# Editing a nanobody against a Bacillus DUF1653 protein

Target, a DUF1653 domain-containing protein from Bacillus (possibly one domain of it): MNKVNLKMQEAVLHLNKYDSSSKSAQDAQKLLNALKDTYDVVGFQFRHYKGGLYKVIGEAIHTETEEKLVIYEDHDGVLWARPKEMFFGKVIIDGKEIKRFTKID

Starting binder, a 124-residue nanobody: QVQLQESGGGLVQPGGSLRLSCAASGRTFSHYEMGWFRQAPGKGREFVASIAANGVYTDYTDSVKGRFTISRDNAKNTMYLQMNNLKPEDTATYYCARGGDDDSSRDESFVTHWGQGTQVTVSS

The site on the target comprises strand residues His48, Gly51 to Tyr54, Asp74, Trp80, Arg82, Ile93, Ile98 and Phe101, loop residues Tyr49, Lys50, His75, Asp76 and Arg100, and helical Met86. Numbering is sequential along each chain, without an antibody scheme.

All structures and binding effects here are computed from modelled interfaces, not measured. Each trial edits the template, meaning the best design so far. The first template is the starting binder, which cannot be placed reliably on the target.

## Trial 1: E33R and D103L

Against the template, the E33R/D103L variant loses on predicted affinity. It reverses a charge in CDR1 and replaces a CDR3 carboxylate with a hydrophobic side chain. Neither design docks convincingly, so contacts cannot explain the loss. Both edits are dropped.

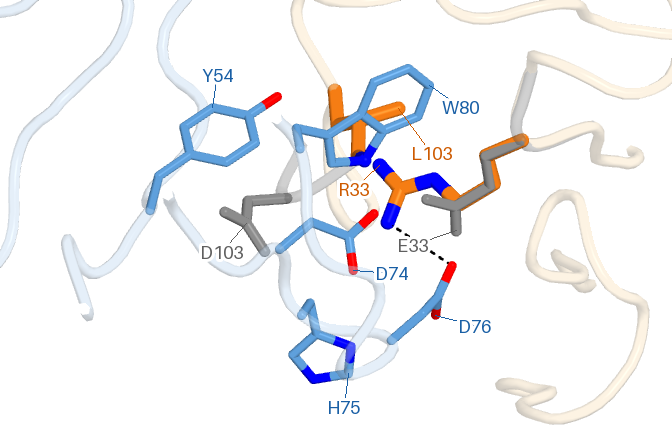
E33R and D103L near target Tyr54, Asp74, His75, Asp76 and Trp80, with the old binder laid onto the new pose (old side chains gray, new orange, target blue). Here and below, any dashes link polar atoms that lie close in one sampled model; the text counts only contacts that most of the models share.

## Trial 2: F110Y

When F110Y is introduced into the template, predicted binding holds about steady. The added hydroxyl in CDR3 leaves the binding geometry as uncertain as before, so the tie says little about this position. Phe110 stays.

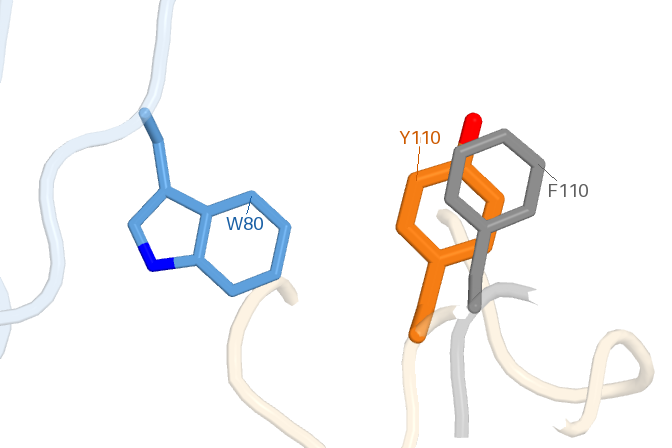
F110Y with target Trp80.

## Trial 3: N54R and D103G

Predicted binding after N54R and D103G: reduced. CDR2 gains a long, positive side chain while CDR3 loses an acid. With no dependable pose before or after, the cause is unclear, and the template is unchanged.

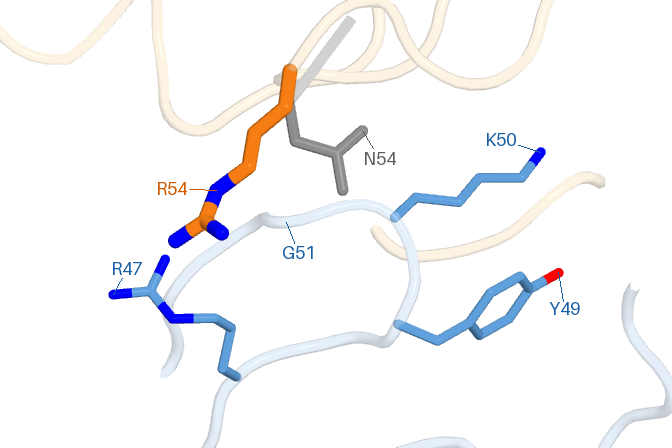
N54R with target Arg47, Tyr49, Lys50 and Gly51.

## Trial 4: H31M and E33D

Against the target, the H31M/E33D variant is predicted to perform better than the template. A well-defined pose appears, with the CDR1 residue Met31 resting against target His75 and Asp33 forming a salt bridge to target Lys50.

Methionine offers a flexible nonpolar surface, and aspartate keeps glutamate's charge on a shorter arm that may suit the distance to the lysine. Either or both could account for the gain. This variant becomes the template.

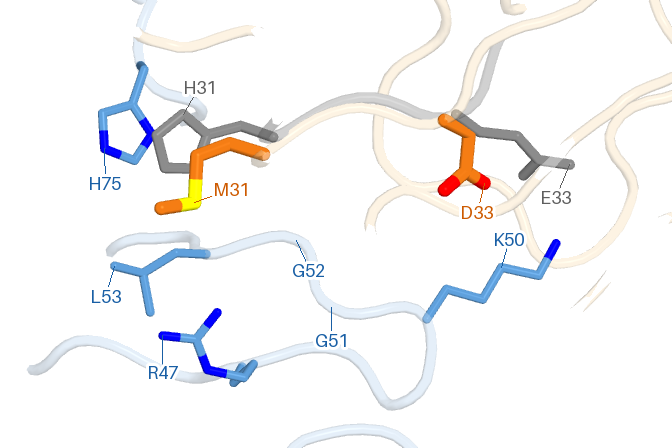
H31M and E33D with target Arg47, Lys50, Gly51, Gly52, Leu53 and His75.

## Trial 5: F110Y

Against the new template, the F110Y variant loses on predicted affinity. Binder Phe110 now lies against target Trp80, and with tyrosine the pose becomes uncertain. The hydroxyl may be hard to accommodate at this aromatic contact, a cost that could have gone unseen in trial 2, when there was no defined interface to disturb. Phe110 is kept.

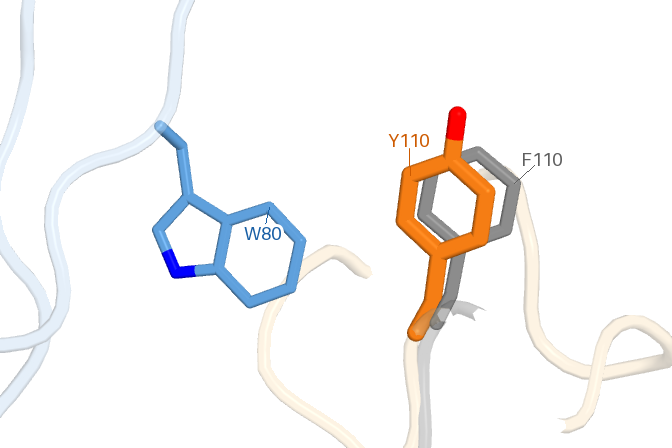
F110Y beside target Trp80.

## Trial 6: T28S and A52G

When T28S and A52G are introduced, predicted binding is essentially unchanged. Each removes a methyl group. In CDR1, Ser28 still meets target His75, while in CDR2, Gly52 only grazes the target Lys50 that alanine leaned on.

Elsewhere, binder Met31 reaches target Leu53 and binder Asp102 gains packing and a hydrogen bond with target His48, while binder Asp101 lets go of target Tyr54 and Tyr72. These shifts may cancel out. Neither edit is carried forward.

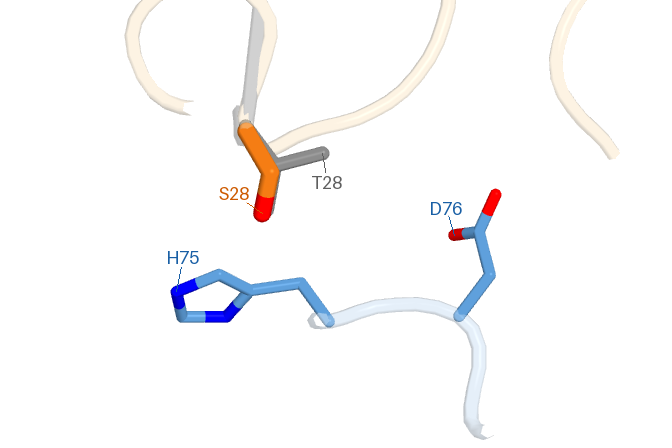
T28S with target His75 and Asp76.

## Trial 7: D33Y and D101L

Predicted binding after D33Y and D101L: sharply reduced. In the template, Asp33 pairs with target Lys50. Asp101, in CDR3, forms a salt bridge to target Arg82, hydrogen-bonds to His48, Tyr72 and (through backbone) Tyr54, and sits against both tyrosines and target Phe101.

Neither replacement can form a salt bridge, and the variant has no reliable pose. Lost charge pairing is a likely cause, though the edits cannot be separated. Both are discarded.

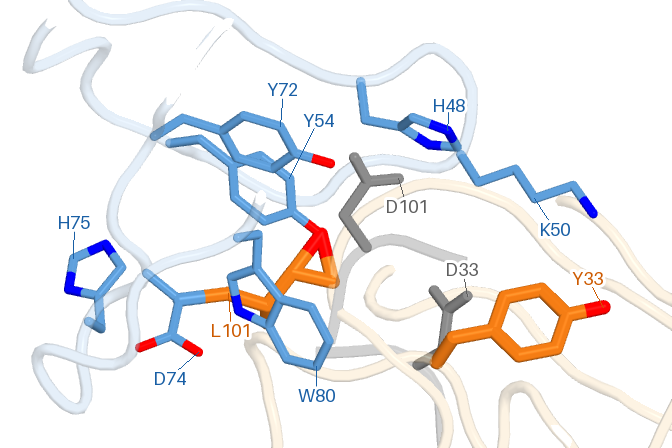
D33Y and D101L with target His48, Lys50, Tyr54, Tyr72, Asp74, His75 and Trp80.

## Trial 8: M31Y and D101Y

The M31Y/D101Y variant is predicted to perform far worse than the template. Bulky rings replace the methionine beside target His75 and the aspartate paired with target Arg82, and the pose dissolves. Both variants lacking Asp101 fare badly, suggesting a need for a small acid there, although each carries a second edit. The template stands.

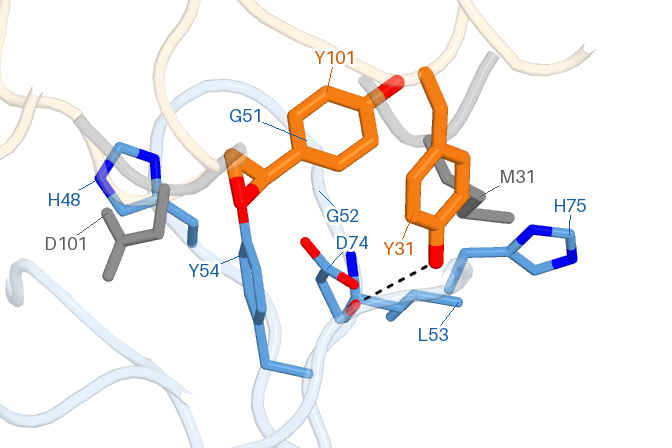
M31Y and D101Y with target His48, Gly51, Gly52, Leu53, Tyr54, Asp74 and His75.

## Trial 9: R98A and G100Y

Against the template, the R98A/G100Y variant loses heavily on predicted affinity. Arg98, at the start of CDR3, forms a salt bridge to target Asp76 that alanine cannot make. Binder Gly100 just brushes target Tyr54 and Trp80, where a tyrosine may find no room. Either change could explain why the variant no longer docks clearly. Neither is kept.

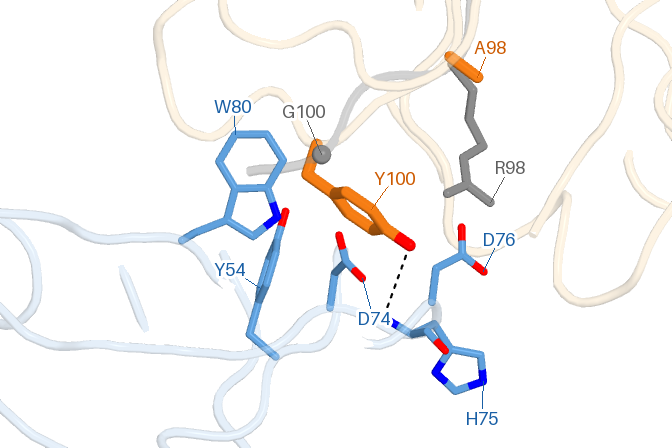
R98A and G100Y with target Tyr54, Asp74, His75, Asp76 and Trp80.

## Trial 10: S104N and E108V

When S104N and E108V are introduced, predicted binding improves. Neither CDR3 position touches the target consistently, before or after, but nearby contacts shift. Binder Asp101 gives up target Tyr54 and Tyr72 and settles against Trp80, while binder Asp102 meets target His48 and hydrogen-bonds to Tyr54.

The edits may act through loop shape or the removal of a negative charge, but the contacts do not settle this. Both enter the template.

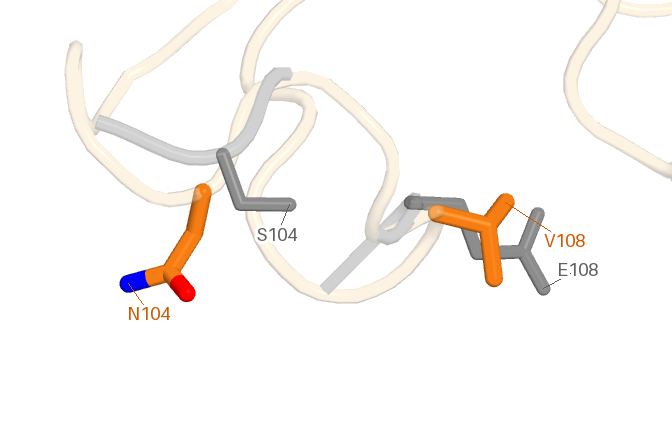
S104N and E108V, with no target residue close enough to draw.

## Trial 11: D107S

Predicted binding after D107S: reduced. Neither aspartate nor serine makes a lasting target contact at this CDR3 position, so the interface offers no direct explanation. The carboxylate might help support the loop. Asp107 remains.

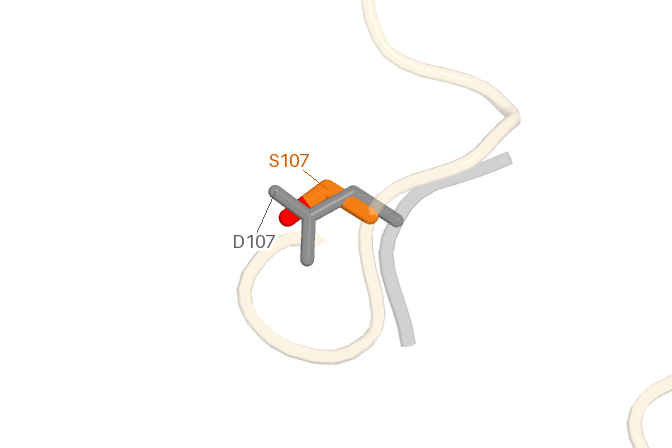
D107S, with no target residue near enough to show.

## Trial 12: D102P and R106D

The D102P/R106D variant is predicted to perform better than the template. In CDR3, Pro102 keeps the aspartate's packing against target His48 and Tyr54 and its backbone hydrogen bond with Lys50, giving up only the hydrogen bond to Tyr54. Position 106 has no consistent target partner in either design.

Proline may stiffen the loop in a useful shape, and the charge reversal may suit a site rich in basic residues. Their shares are unknown, and both are carried forward.

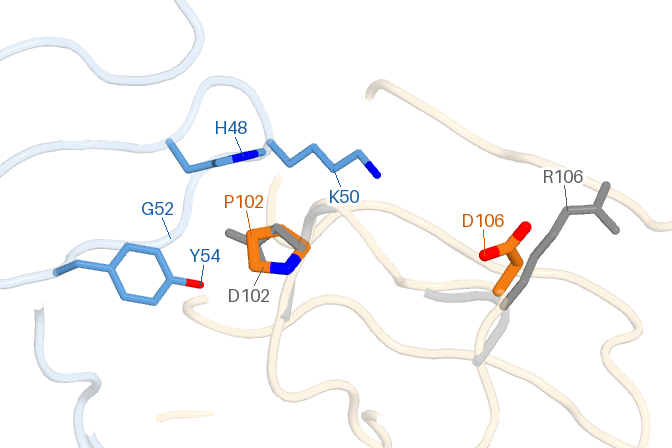
D102P and R106D with target His48, Lys50, Gly52 and Tyr54.

## Trial 13: N54K and D103K

Against the template, the N54K/D103K variant loses by a wide margin on predicted affinity. Binder Asn54 hydrogen-bonds to the backbone of target Tyr49 and Lys50 and fits against Lys50 and Gly51. Binder Asp103 forms salt bridges to target Arg82 and Arg100, hydrogen-bonds to His48 and touches Met86.

The lysines bring positive charge to an already positive surface, and repulsion plausibly explains why no clear pose survives. Both are dropped.

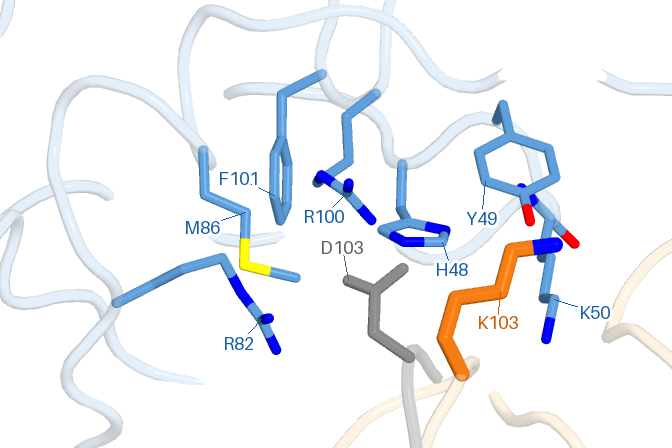
D103K laid onto the earlier design's pose, with target His48, Tyr49, Lys50, Arg82, Met86, Arg100 and Phe101.

## Trial 14: D103G

When D103G alone is introduced, predicted binding declines steeply and the pose is lost. Glycine adds neither bulk nor positive charge, so this trial isolates the value of the aspartate. Losing its hold on target Arg82, Arg100 and His48 is the likeliest cause, perhaps along with a looser loop. Asp103 stays.

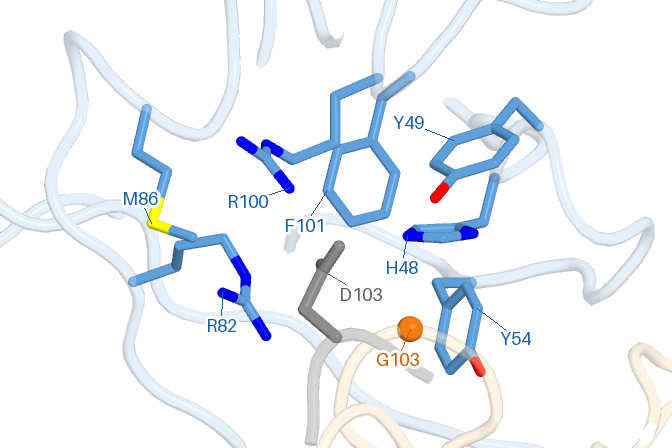
D103G laid onto the earlier design's pose, with target His48, Tyr49, Tyr54, Arg82, Met86, Arg100 and Phe101.

## Trial 15: D103Y and H113R

Predicted binding after D103Y and H113R: greatly reduced. His113, late in CDR3, only skims target Asp76, and although arginine could in principle pair with that acid, the variant cannot be placed with confidence. Tyrosine cannot reproduce the salt bridges of Asp103. Given trial 14, that loss could be enough, leaving the effect of H113R unknown. Neither edit is retained.

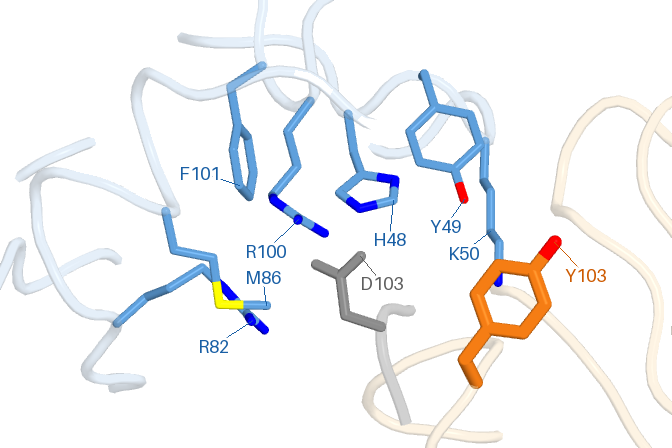
D103Y laid onto the earlier design's pose, with target His48, Tyr49, Lys50, Arg82, Met86, Arg100 and Phe101.

## Trial 16: T28S and Y32L

The T28S/Y32L variant is predicted to perform worse than the template. In CDR1, Tyr32 lies against target Asp74 and His75 and hydrogen-bonds to the backbone of His75 and Asp76. Leu32 touches Asp74 and Asp76 but has no hydroxyl for those bonds. Binder Asp33 also loses its salt bridge to target Lys50, and Asn54 its bond to the target Tyr49 backbone.

Ser28 keeps its His75 contact and adds a hydrogen bond to Asp76, which binder His113 now presses against, but this apparently does not compensate. Since T28S was part of a tie in trial 6, Y32L is the likelier cause. The template is unchanged.

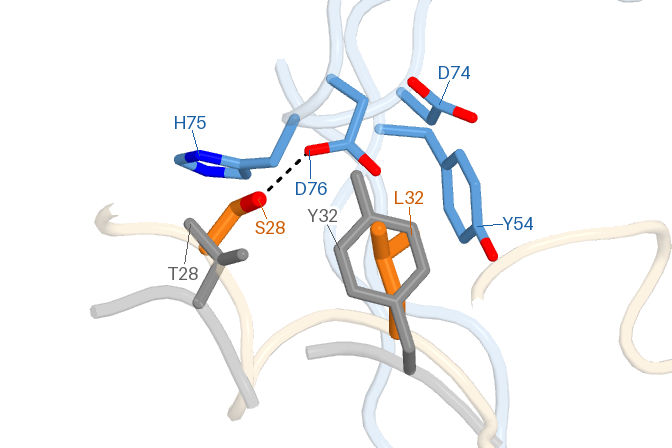
T28S and Y32L with target Tyr54, Asp74, His75 and Asp76.

## Trial 17: A52I and Y57Q

Against the template, the A52I/Y57Q variant loses badly on predicted affinity. In CDR2, Ala52 sits against target Lys50, and Tyr57 covers target Tyr49, Lys50 and Ile93. Isoleucine may crowd the lysine, while glutamine lacks the ring's broad nonpolar face. The pose becomes unreliable, and both edits are discarded.

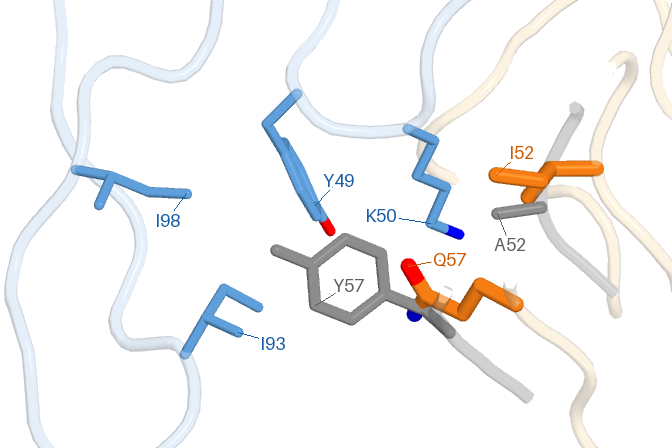
A52I and Y57Q with target Tyr49, Lys50, Ile93 and Ile98.

## Trial 18: G99I

When G99I is introduced, predicted binding improves. Neither residue at this CDR3 position holds a target contact, but binder Pro102 shifts its packing from target Tyr54 to Lys50. Replacing flexible glycine with branched isoleucine may restrain the loop, although the contacts alone do not explain the gain. The edit is kept.

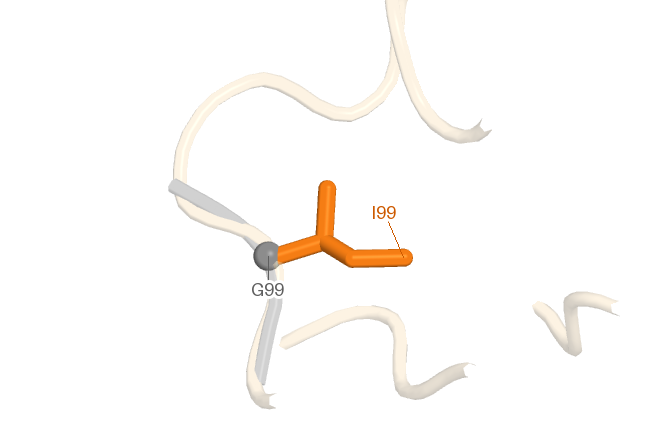
G99I, with no target residue close enough to draw.

## The best design

The best design carries H31M, E33D, G99I, D102P, S104N, R106D and E108V. It has a confidently modelled interface and is predicted to bind far better than the starting binder.

Its sequence: QVQLQESGGGLVQPGGSLRLSCAASGRTFSMYDMGWFRQAPGKGREFVASIAANGVYTDYTDSVKGRFTISRDNAKNTMYLQMNNLKPEDTATYYCARIGDPDNSDDVSFVTHWGQGTQVTVSS

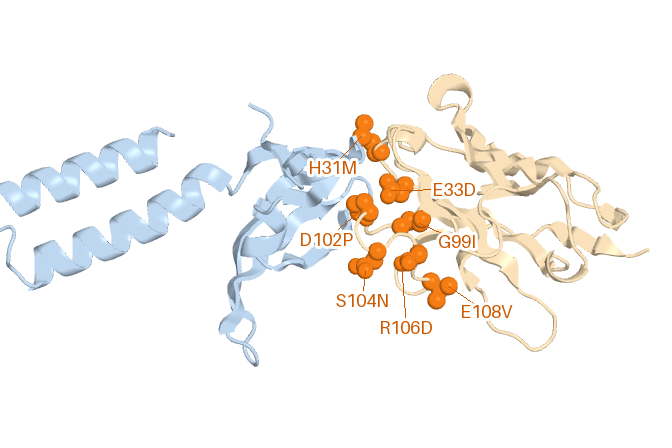
The whole final complex, with the target pale blue, the binder pale orange and side chains that differ from the start as orange spheres.

## What this target wants from a binder

The predictions favor short acids facing the target's basic residues: binder Asp103 at Arg82, Arg100 and His48, Asp101 at Arg82, and Asp33 at Lys50. Asp103 has the clearest support, since replacing it alone is very costly. Binder Arg98 supplies the opposite charge for target Asp76.

Around target Lys50, they favor a small Ala52 and backbone hydrogen bonds from Ala53 and Asn54, with Tyr57 covering target Tyr49 and Ile93. At target His75, binder Thr28 and Met31 provide packing and Tyr32 bonds to the backbone. Target Trp80 prefers phenylalanine to tyrosine at binder position 110.

Within CDR3, the predictions favor Ile99 and, as pairs, Pro102 with Asp106 and Asn104 with Val108. Of these, only Pro102 consistently touches the target, so loop shape probably matters. They argue against removing the interface acids or Asp107 and, on evidence from paired edits, against positive charge at binder positions 33, 54 and 103, bulk at 52 and 100, and loss of the tyrosines at 32 and 57.